Designing a minibinder against the bacterial transcriptional regulator MraZ

MraZ target sequence: MLACLLKGTYNQTMDAKGRMTFPTKLRELIGERFIVTKGIDGCLFVYSLEDFEKRAEKIRSLPMAKARALQRSFMAWACEVEPDKQGRILVPQSLREVAGLEKEIVVAGVSDRCEIWDKKRWDDFNSSIDDNELMEALEGLDF

Starting binder, 86 residues: SEEEDREEVREALLELAEVGPIGAALARRVARALRRNGSDDLAEILFFLRELWEQLREEVDEEEAPAIEELVRRIVAPIERRIASQ

Here is the predicted structure of the unmutated complex.
Amino acid sequence: MLACLLKGTYNQTMDAKGRMTFPTKLRELIGERFIVTKGIDGCLFVYSLEDFEKRAEKIRSLPMAKARALQRSFMAWACEVEPDKQGRILVPQSLREVAGLEKEIVVAGVSDRCEIWDKKRWDDFNSSIDDNELMEALEGLDF
Amino acid sequence: SEEEDREEVREALLELAEVGPIGAALARRVARALRRNGSDDLAEILFFLRELWEQLREEVDEEEAPAIEELVRRIVAPIERRIASQ
């Protein structure tokens, strides 16, 4: 692969209607239409159409039980977005609620995807090195 | 049993957190994902873990990689048992 990897962090804001500017440098690499879906650790995942299709194919090739679970949790939440003339995307309310998105937003390029984070969650996630917090999370596992 | 499966995962995540910065990053993200989702998204969590490890594997010292691989397997197995029981 000769293309540049997605990287960098960008502070953005979301308006009351759920619109936010998507960083131009990331859009230039990911495309003019792309997929936003539920992430698994409190953020949203953003994929190019091509990368999303590659993942959908991987999911379809799994044993039926695993494929069904991933289709229910990953694929079913996915929505295709296209930025408007001002470079803004609309994040559906269901995805905003899952990710806890309010006004201050961080968009991060992380190699083959972008992630959309609520700023407070991003800061908590990346600033925590407290061993007690990790141990509390592990003690609270319920699966 | 379910409690034995959770204990296996807890122990593996604690050990993983001690294997350098990459192990700590993997452990933190997986633990948070399990805590947030409980049993609802176990298959997605495993898919995420595998994708994340593949992305980070090139940055890990050759000496640390086998330990992380083994710990990832120790996390995956009990979770797959839980998925199979759904």
């Amino acid at each position: 692969m000769l293309a540049c990897l997605l990287k960098g962090t960008y502070n953005q804001t979301m308006d009351a209607k759920g619109r936010m500017t998507f960083p131009t440098k990331l859009r230039e690499l990911i495309g003019e239409r792309f997929i936003v879906t539920k992430g698994i650790d409190g953020c949203l995942f953003v994929y190019s159409l091509e990368d999303f299709e590659k993942r959908a194919e991987k999911i379809r090739s799994l044993p039926m039980a695993k494929a069904r679970a991933l289709q229910r949790s990953f694929m079913a939440w996915a929505c295709e977005v296209e930025p408007d003339k001002q470079g803004r995307i609309l994040v559906p309310q269901s995805l905003r609620e899952v990710a806890g998105l309010e006004k201050e937003i961080v968009v991060a390029g992380v190699s083959d995807r972008c992630e959309i984070w609520d700023k407070k969650r991003w800061d908590d996630f990346n600033s925590s090195i407290d061993d007690n917090e990790l141990m509390e999370a592990l003690e609270g596992l319920d699966f | 049993s379910e409690e034995e499966d959770r204990e296996e995962v807890r122990e593996a995540l604690l050990e993983l957190a001690e294997v350098g910065p990459i192990g700590a990053a993997l452990a933190r993200r997986v633990a948070r994902a399990l805590r947030r989702n409980g049993s609802d998204d176990l298959a997605e969590i495993l898919f995420f873990l595998r994708e994340l490890w593949e992305q980070l594997r090139e940055e890990v010292d050759e000496e640390e990689a086998p330990a992380i691989e083994e710990l990832v397997r120790r996390i995956v197995a009990p979770i797959e048992r839980r998925i199979a029981s759904q």

The site has two hydrophobic regions. Binder helix 3 lies against target Ile40, Phe45, Ile59 and Leu70, which are bordered by the positively charged Lys38, Arg55, Lys58 and Lys66. Near the target's C-terminus, Leu138, Leu141 and Phe143 meet side chains from several binder helices. All structures and outcomes here are computed rather than measured.

Each step mutates the best design so far and is compared with it. Mutated residues always belong to the binder.

1. If the binder carries Val9 to Phe, Asp41 to Gln and Phe48 to Val, does predicted binding get stronger? No, it weakens instead. The original residues supply, respectively, packing against target Phe143, a salt bridge to target Lys38, and contact with target Ile40 and Phe45. The variant cannot be placed reliably, so it is unclear which change matters.

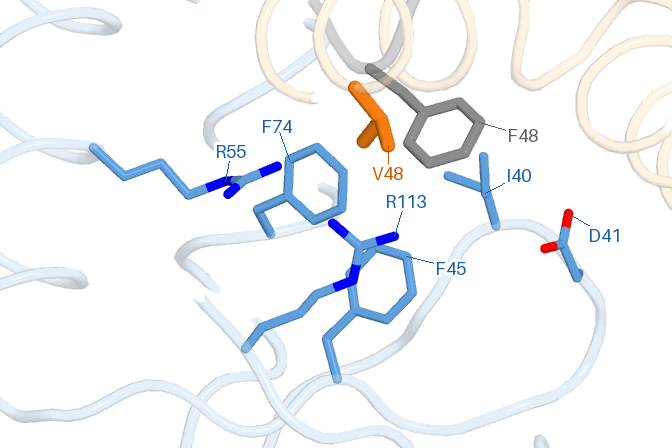
Phe48 to Val, with the old side chain gray, the new one orange, and target residues including Ile40, Phe45 and Phe74 blue. Dashes in these pictures mark polar contacts in a single prediction; the text counts only contacts that most of the models share.

2. Should we worry that Arg29 to Leu and Glu51 to Trp might harm binding? Yes, it is predicted to worsen. Arg29 pairs with target Asp41 and Glu115, and Glu51 with target Arg55 and Lys58. Uncharged replacements cannot form these salt bridges, a possible explanation, though no dependable pose emerges.

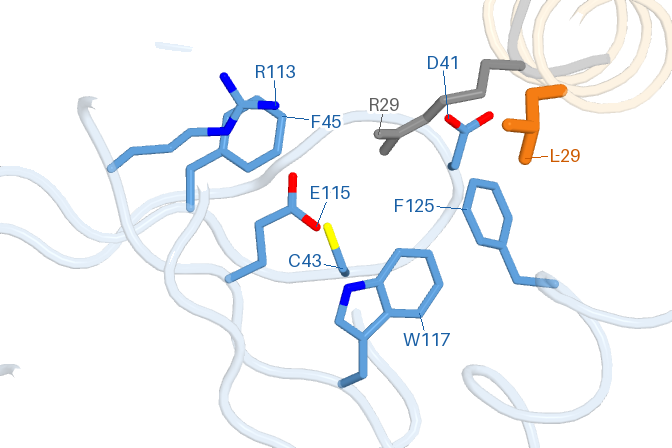
Arg29 to Leu near target Asp41, Arg113, Glu115 and Phe125.

3. Which way does Glu51 to Tyr move predicted binding? Downward: it deteriorates. The new pose is uncertain, but this lone mutation suggests that a negative charge suits target Arg55 and Lys58 better than an aromatic ring does.

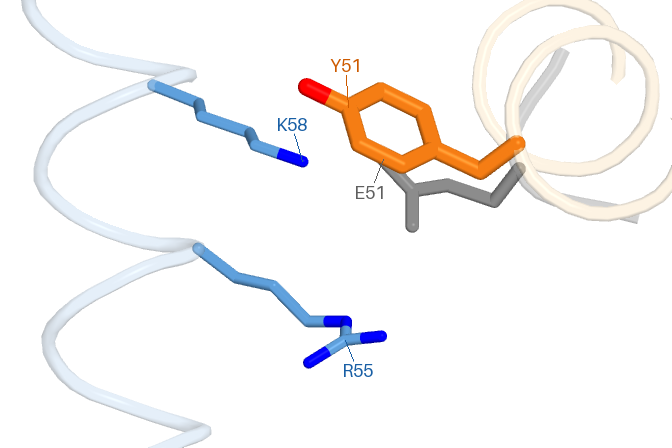
Glu51 to Tyr, laid onto the earlier design's pose, beside target Arg55 and Lys58.

4. Does predicted binding survive Phe48 to Tyr, Ile79 to Trp and Arg82 to Leu intact? No, it weakens. Ile79 and Arg82 originally touch target Phe143, and Arg82 hydrogen-bonds to its backbone, which a leucine side chain cannot do. Tyr48 adds a hydroxyl at a hydrophobic contact. Without a trustworthy pose, these remain possible causes.

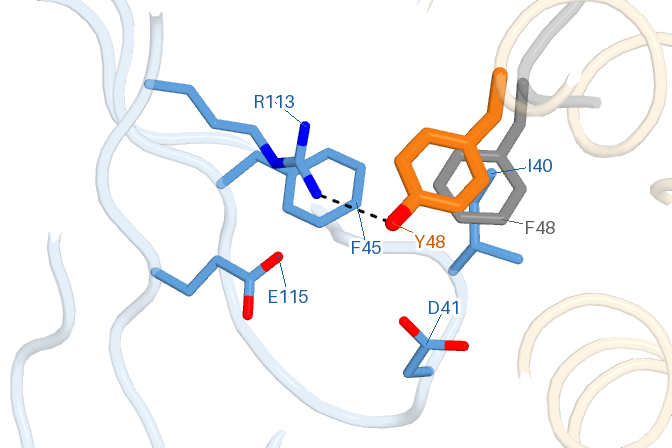
Phe48 to Tyr near target Ile40 and Phe45.

5. What does Glu44 to Leu do to predicted affinity? It raises it greatly. Glu44 hydrogen-bonds to target Ser73 but holds a charge against the hydrophobic Ile40 and Leu70. Leucine gives up that bond, keeps both packing partners and adds target Lys38 and Phe74. It probably fits this patch while avoiding the cost of burying a carboxylate. Leu44 is carried forward.

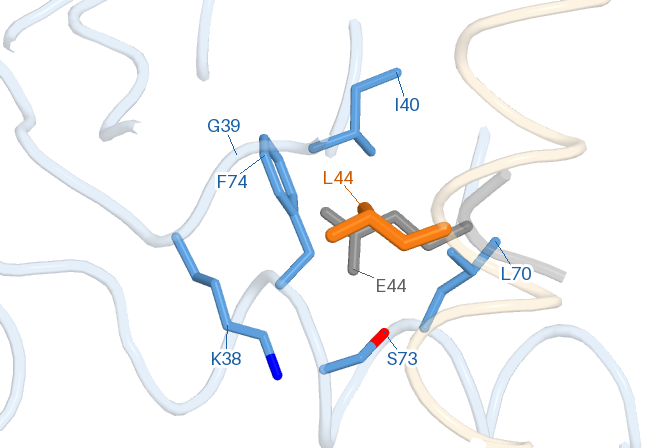
Glu44 to Leu among target Lys38, Ile40, Leu70, Ser73 and Phe74.

6. Is the variant with Val9 to Leu and Leu44 to Glu a poorer binder than the best design so far? Yes, it is predicted to be far poorer. Position 9 touches target Phe143 either way. Glu44 regains its bond to target Ser73 but loses Lys38 and Phe74, and the pose shifts. Undoing step 5 is the likely cause.

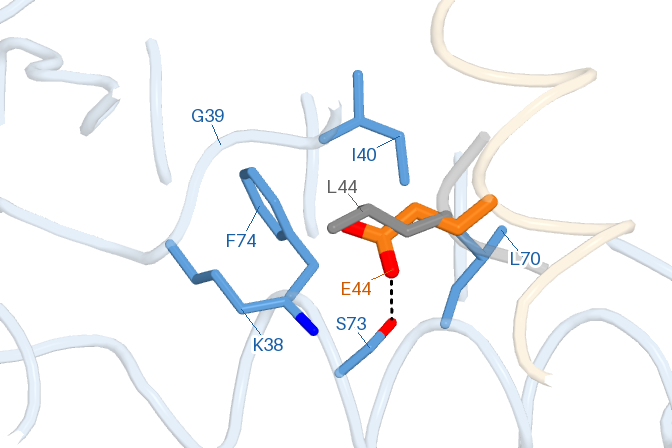
Leu44 to Glu among target Ile40, Leu70, Ser73 and Phe74.

7. With Arg10 to Leu, Leu14 to Ile and Arg32 to Lys, would binding strengthen? No, it is expected to weaken. Positions 10 and 14 still touch target Leu138, but the hydrogen bond from Arg10 to its backbone disappears. Arg32 bonds to target Ser128, Glu133 and the Phe125 backbone, whereas lysine only grazes Phe125 and Ala137. Arginine's branched hydrogen-bonding group may matter beyond its charge.

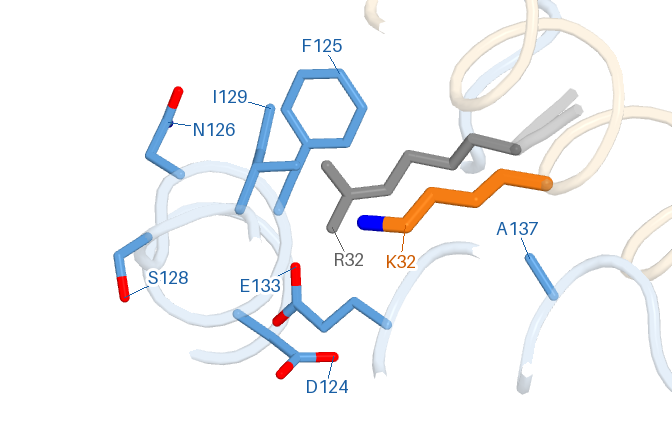
Arg32 to Lys near target Phe125, Ser128, Glu133 and Ala137.

8. Are Leu44 to Val and Phe47 to Tyr cause for concern? Yes, predicted binding worsens sharply. The shorter Val44 keeps target Ile40 and Phe74 but no longer reaches Lys38 or Leu70. Tyr47 hydrogen-bonds to target Arg55 while losing Lys58 and Ile59. Thinner packing at either position could be responsible.

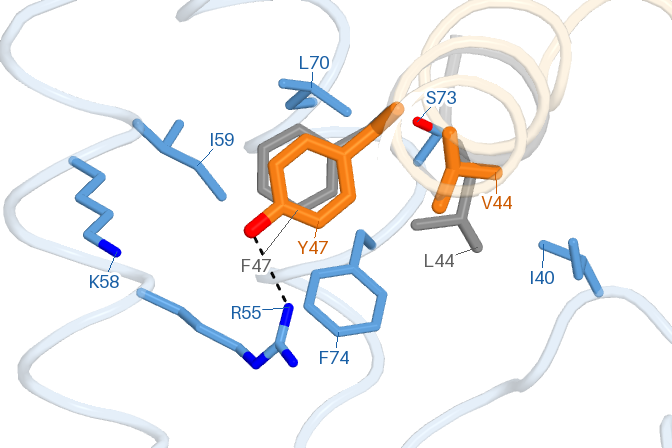
Leu44 to Val and Phe47 to Tyr with target Ile40, Arg55, Leu70 and Phe74.

9. In which direction do Val9 to Leu, Leu44 to Phe and Arg50 to Gln shift computed binding? Downward. Leu9 adds target Leu141, Phe44 adds target Gly39 and Ser73, and position 50 makes no consistent contact in either form. The extra packing does not explain the decline, though binder Arg6 and Arg32 each lose a hydrogen bond elsewhere.

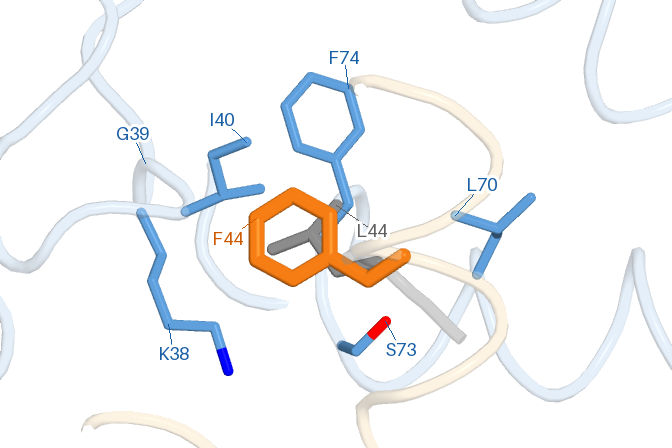
Leu44 to Phe among target Gly39, Ile40, Leu70, Ser73 and Phe74.

10. Does binding hold up under Arg6 to Glu and Glu80 to Asp? Yes, and it is predicted to improve. Glu6 keeps the hydrogen bond to the backbone of target Phe143, despite approaching the like-charged Asp142. The shorter Asp80 retains the salt bridge to target Lys66 and now packs against it, as does binder Ile83. That closer fit may help, but neither mutation is tested alone. Both are carried forward.

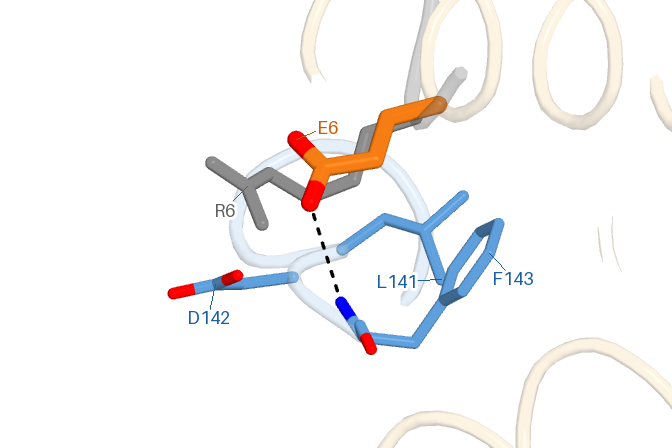
Arg6 to Glu beside target Leu141, Asp142 and Phe143.

11. How do Arg35 to Glu and Arg36 to Val affect modelled affinity? They lower it. In the best design so far, Arg35 forms a salt bridge with target Glu136, and Arg36 with target Asp124. Glu35 merely brushes target Ala137, and Val36 scarcely reaches target Asp41 and Gly42. Leaving both acidic groups without these partners plausibly accounts for the loss.

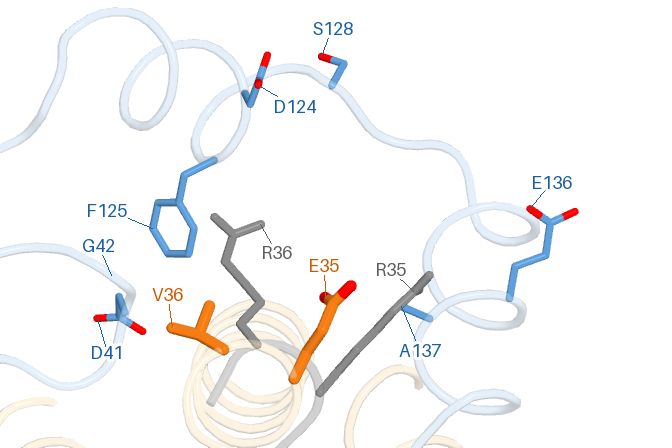
Arg35 to Glu and Arg36 to Val near target Asp41, Asp124, Glu136 and Ala137.

12. Do Leu42 to Met, Leu44 to Phe and Arg82 to Lys make a poorer binder? Yes, a much poorer one in the prediction. Met42 and Lys82 preserve the contacts with target Phe143. Phe44 again touches more of the target, adding Lys38, Gly39 and Phe45, while binder Arg36 and Asn37 lose polar bonds. The ring may be too bulky, although its effect is not isolated.

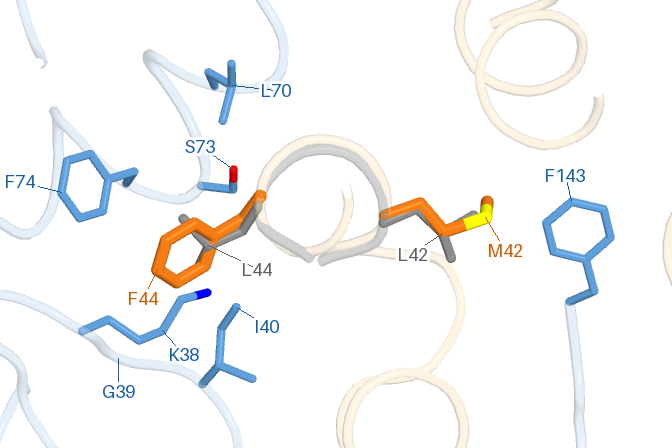
Leu44 to Phe and Leu42 to Met with target Ile40, Leu70, Phe74 and Phe143.

13. If the binder takes Arg32 to Met, Ala43 to Val and Phe48 to Arg, does predicted binding tighten? No, it weakens greatly. Methionine cannot reproduce the polar bonds of Arg32, valine adds bulk by target Leu70, and arginine puts a charge where Phe48 meets target Phe45, Tyr47 and Phe74. Any of these could hurt, and there is no reliable pose to distinguish them.

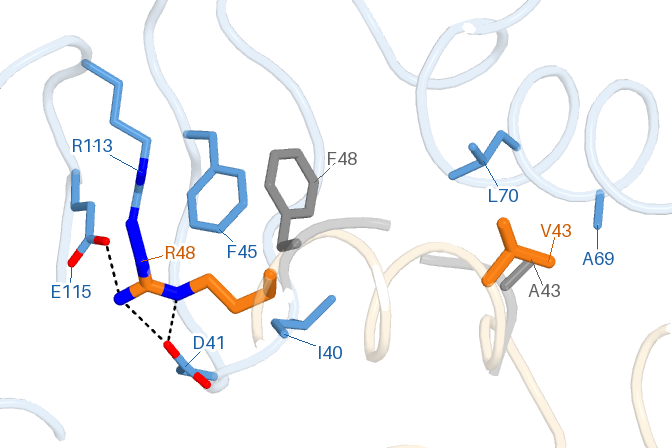
Phe48 to Arg and Ala43 to Val near target Ile40, Phe45, Ala69 and Leu70.

14. Should we be wary of Phe47 to Trp and Ala84 to Met? Yes, binding is predicted to worsen. Trp47 touches the same target residues as Phe47, and Met84 gains packing against target Ala65 and Lys66, so the direct contacts offer no explanation. Elsewhere, binder Arg50 nears the like-charged target Lys66, and binder Asn37 loses a hydrogen bond to target Asp41.

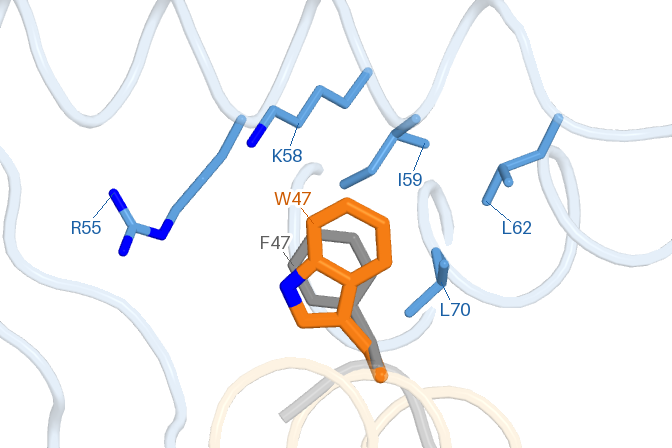
Phe47 to Trp among target Arg55, Lys58, Ile59, Leu62 and Leu70.

15. Which way does predicted binding go with Leu14 to Trp and Phe47 to Tyr? It goes down. Trp14 keeps target Leu138 and adds Met135. Tyr47 hydrogen-bonds to target Arg55 but gives up Lys58, Ile59 and Leu62. The resemblance to step 8 suggests that this bond is a poor exchange for packing.

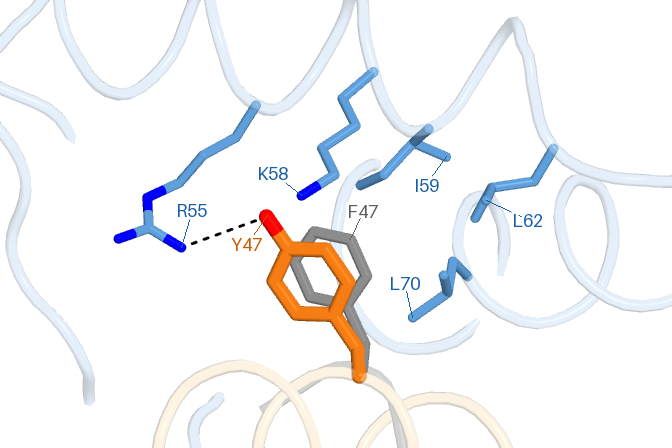
Phe47 to Tyr among target Arg55, Lys58, Ile59, Leu62 and Leu70.

16. Does binding come through Val9 to Leu, Arg36 to Val and Phe48 to Val intact? Yes, and it is predicted to improve. Leu9 keeps target Leu141 and Phe143. Val36 trades target Asp124 and Phe125 for packing against target Asp41. Val48 keeps target Phe45 and exchanges Tyr47 and Phe74 for Ile40. These contacts do not clearly explain the gain. Each mutation also appears in an earlier losing combination, so its companions seem to matter. All three are kept.

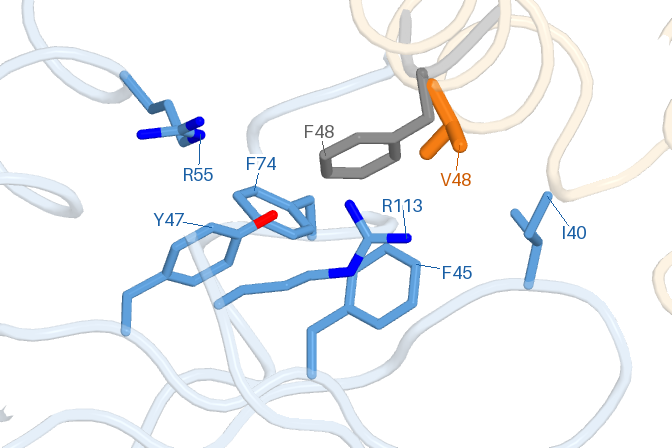
Phe48 to Val near target Ile40, Phe45, Tyr47 and Phe74.

The best design overall combines Leu44, Glu6, Asp80, Leu9, Val36 and Val48, and is predicted to bind far better than the starting binder.

Final sequence: SEEEDEEELREALLELAEVGPIGAALARRVARALRVNGSDDLALILFVLRELWEQLREEVDEEEAPAIEELVRRIVAPIDRRIASQ

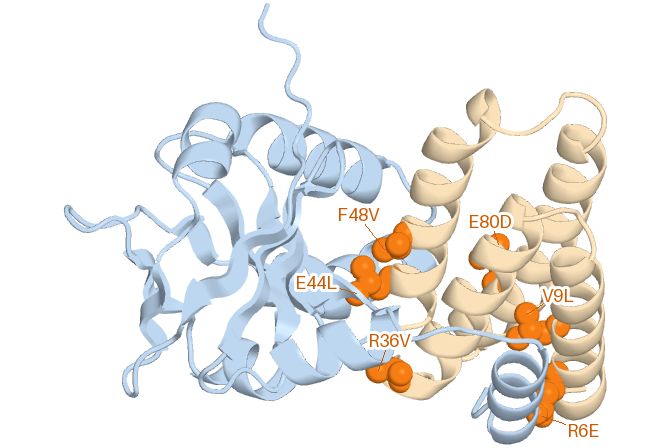
The final complex, with the target pale blue, the binder pale orange and side chains that differ from the start as orange spheres.

Against MraZ, the predictions most clearly favor leucine at binder position 44, facing target Ile40, Leu70 and Phe74. Glutamate is much worse there, and combinations containing valine or phenylalanine also lose. Along the same helix, they favor Phe47 against target Ile59 and Leu70, a nonpolar residue at 48, where valine can suffice, and an acidic Glu51 by target Arg55.

Around this core, the favored designs hold the target's Leu138, Leu141 and Phe143 with aliphatic side chains at binder positions 9, 13, 14, 42 and 79, while binder Arg10 and Arg82 hydrogen-bond to that stretch of backbone. They also pair binder Arg32 with target Glu133, and an acid at 80 with target Lys66. On the less direct evidence of combined mutations, the predictions argue against tyrosine or tryptophan at 47, a charge at 48, replacing Arg32, and enlarging a side chain simply to touch more of the target.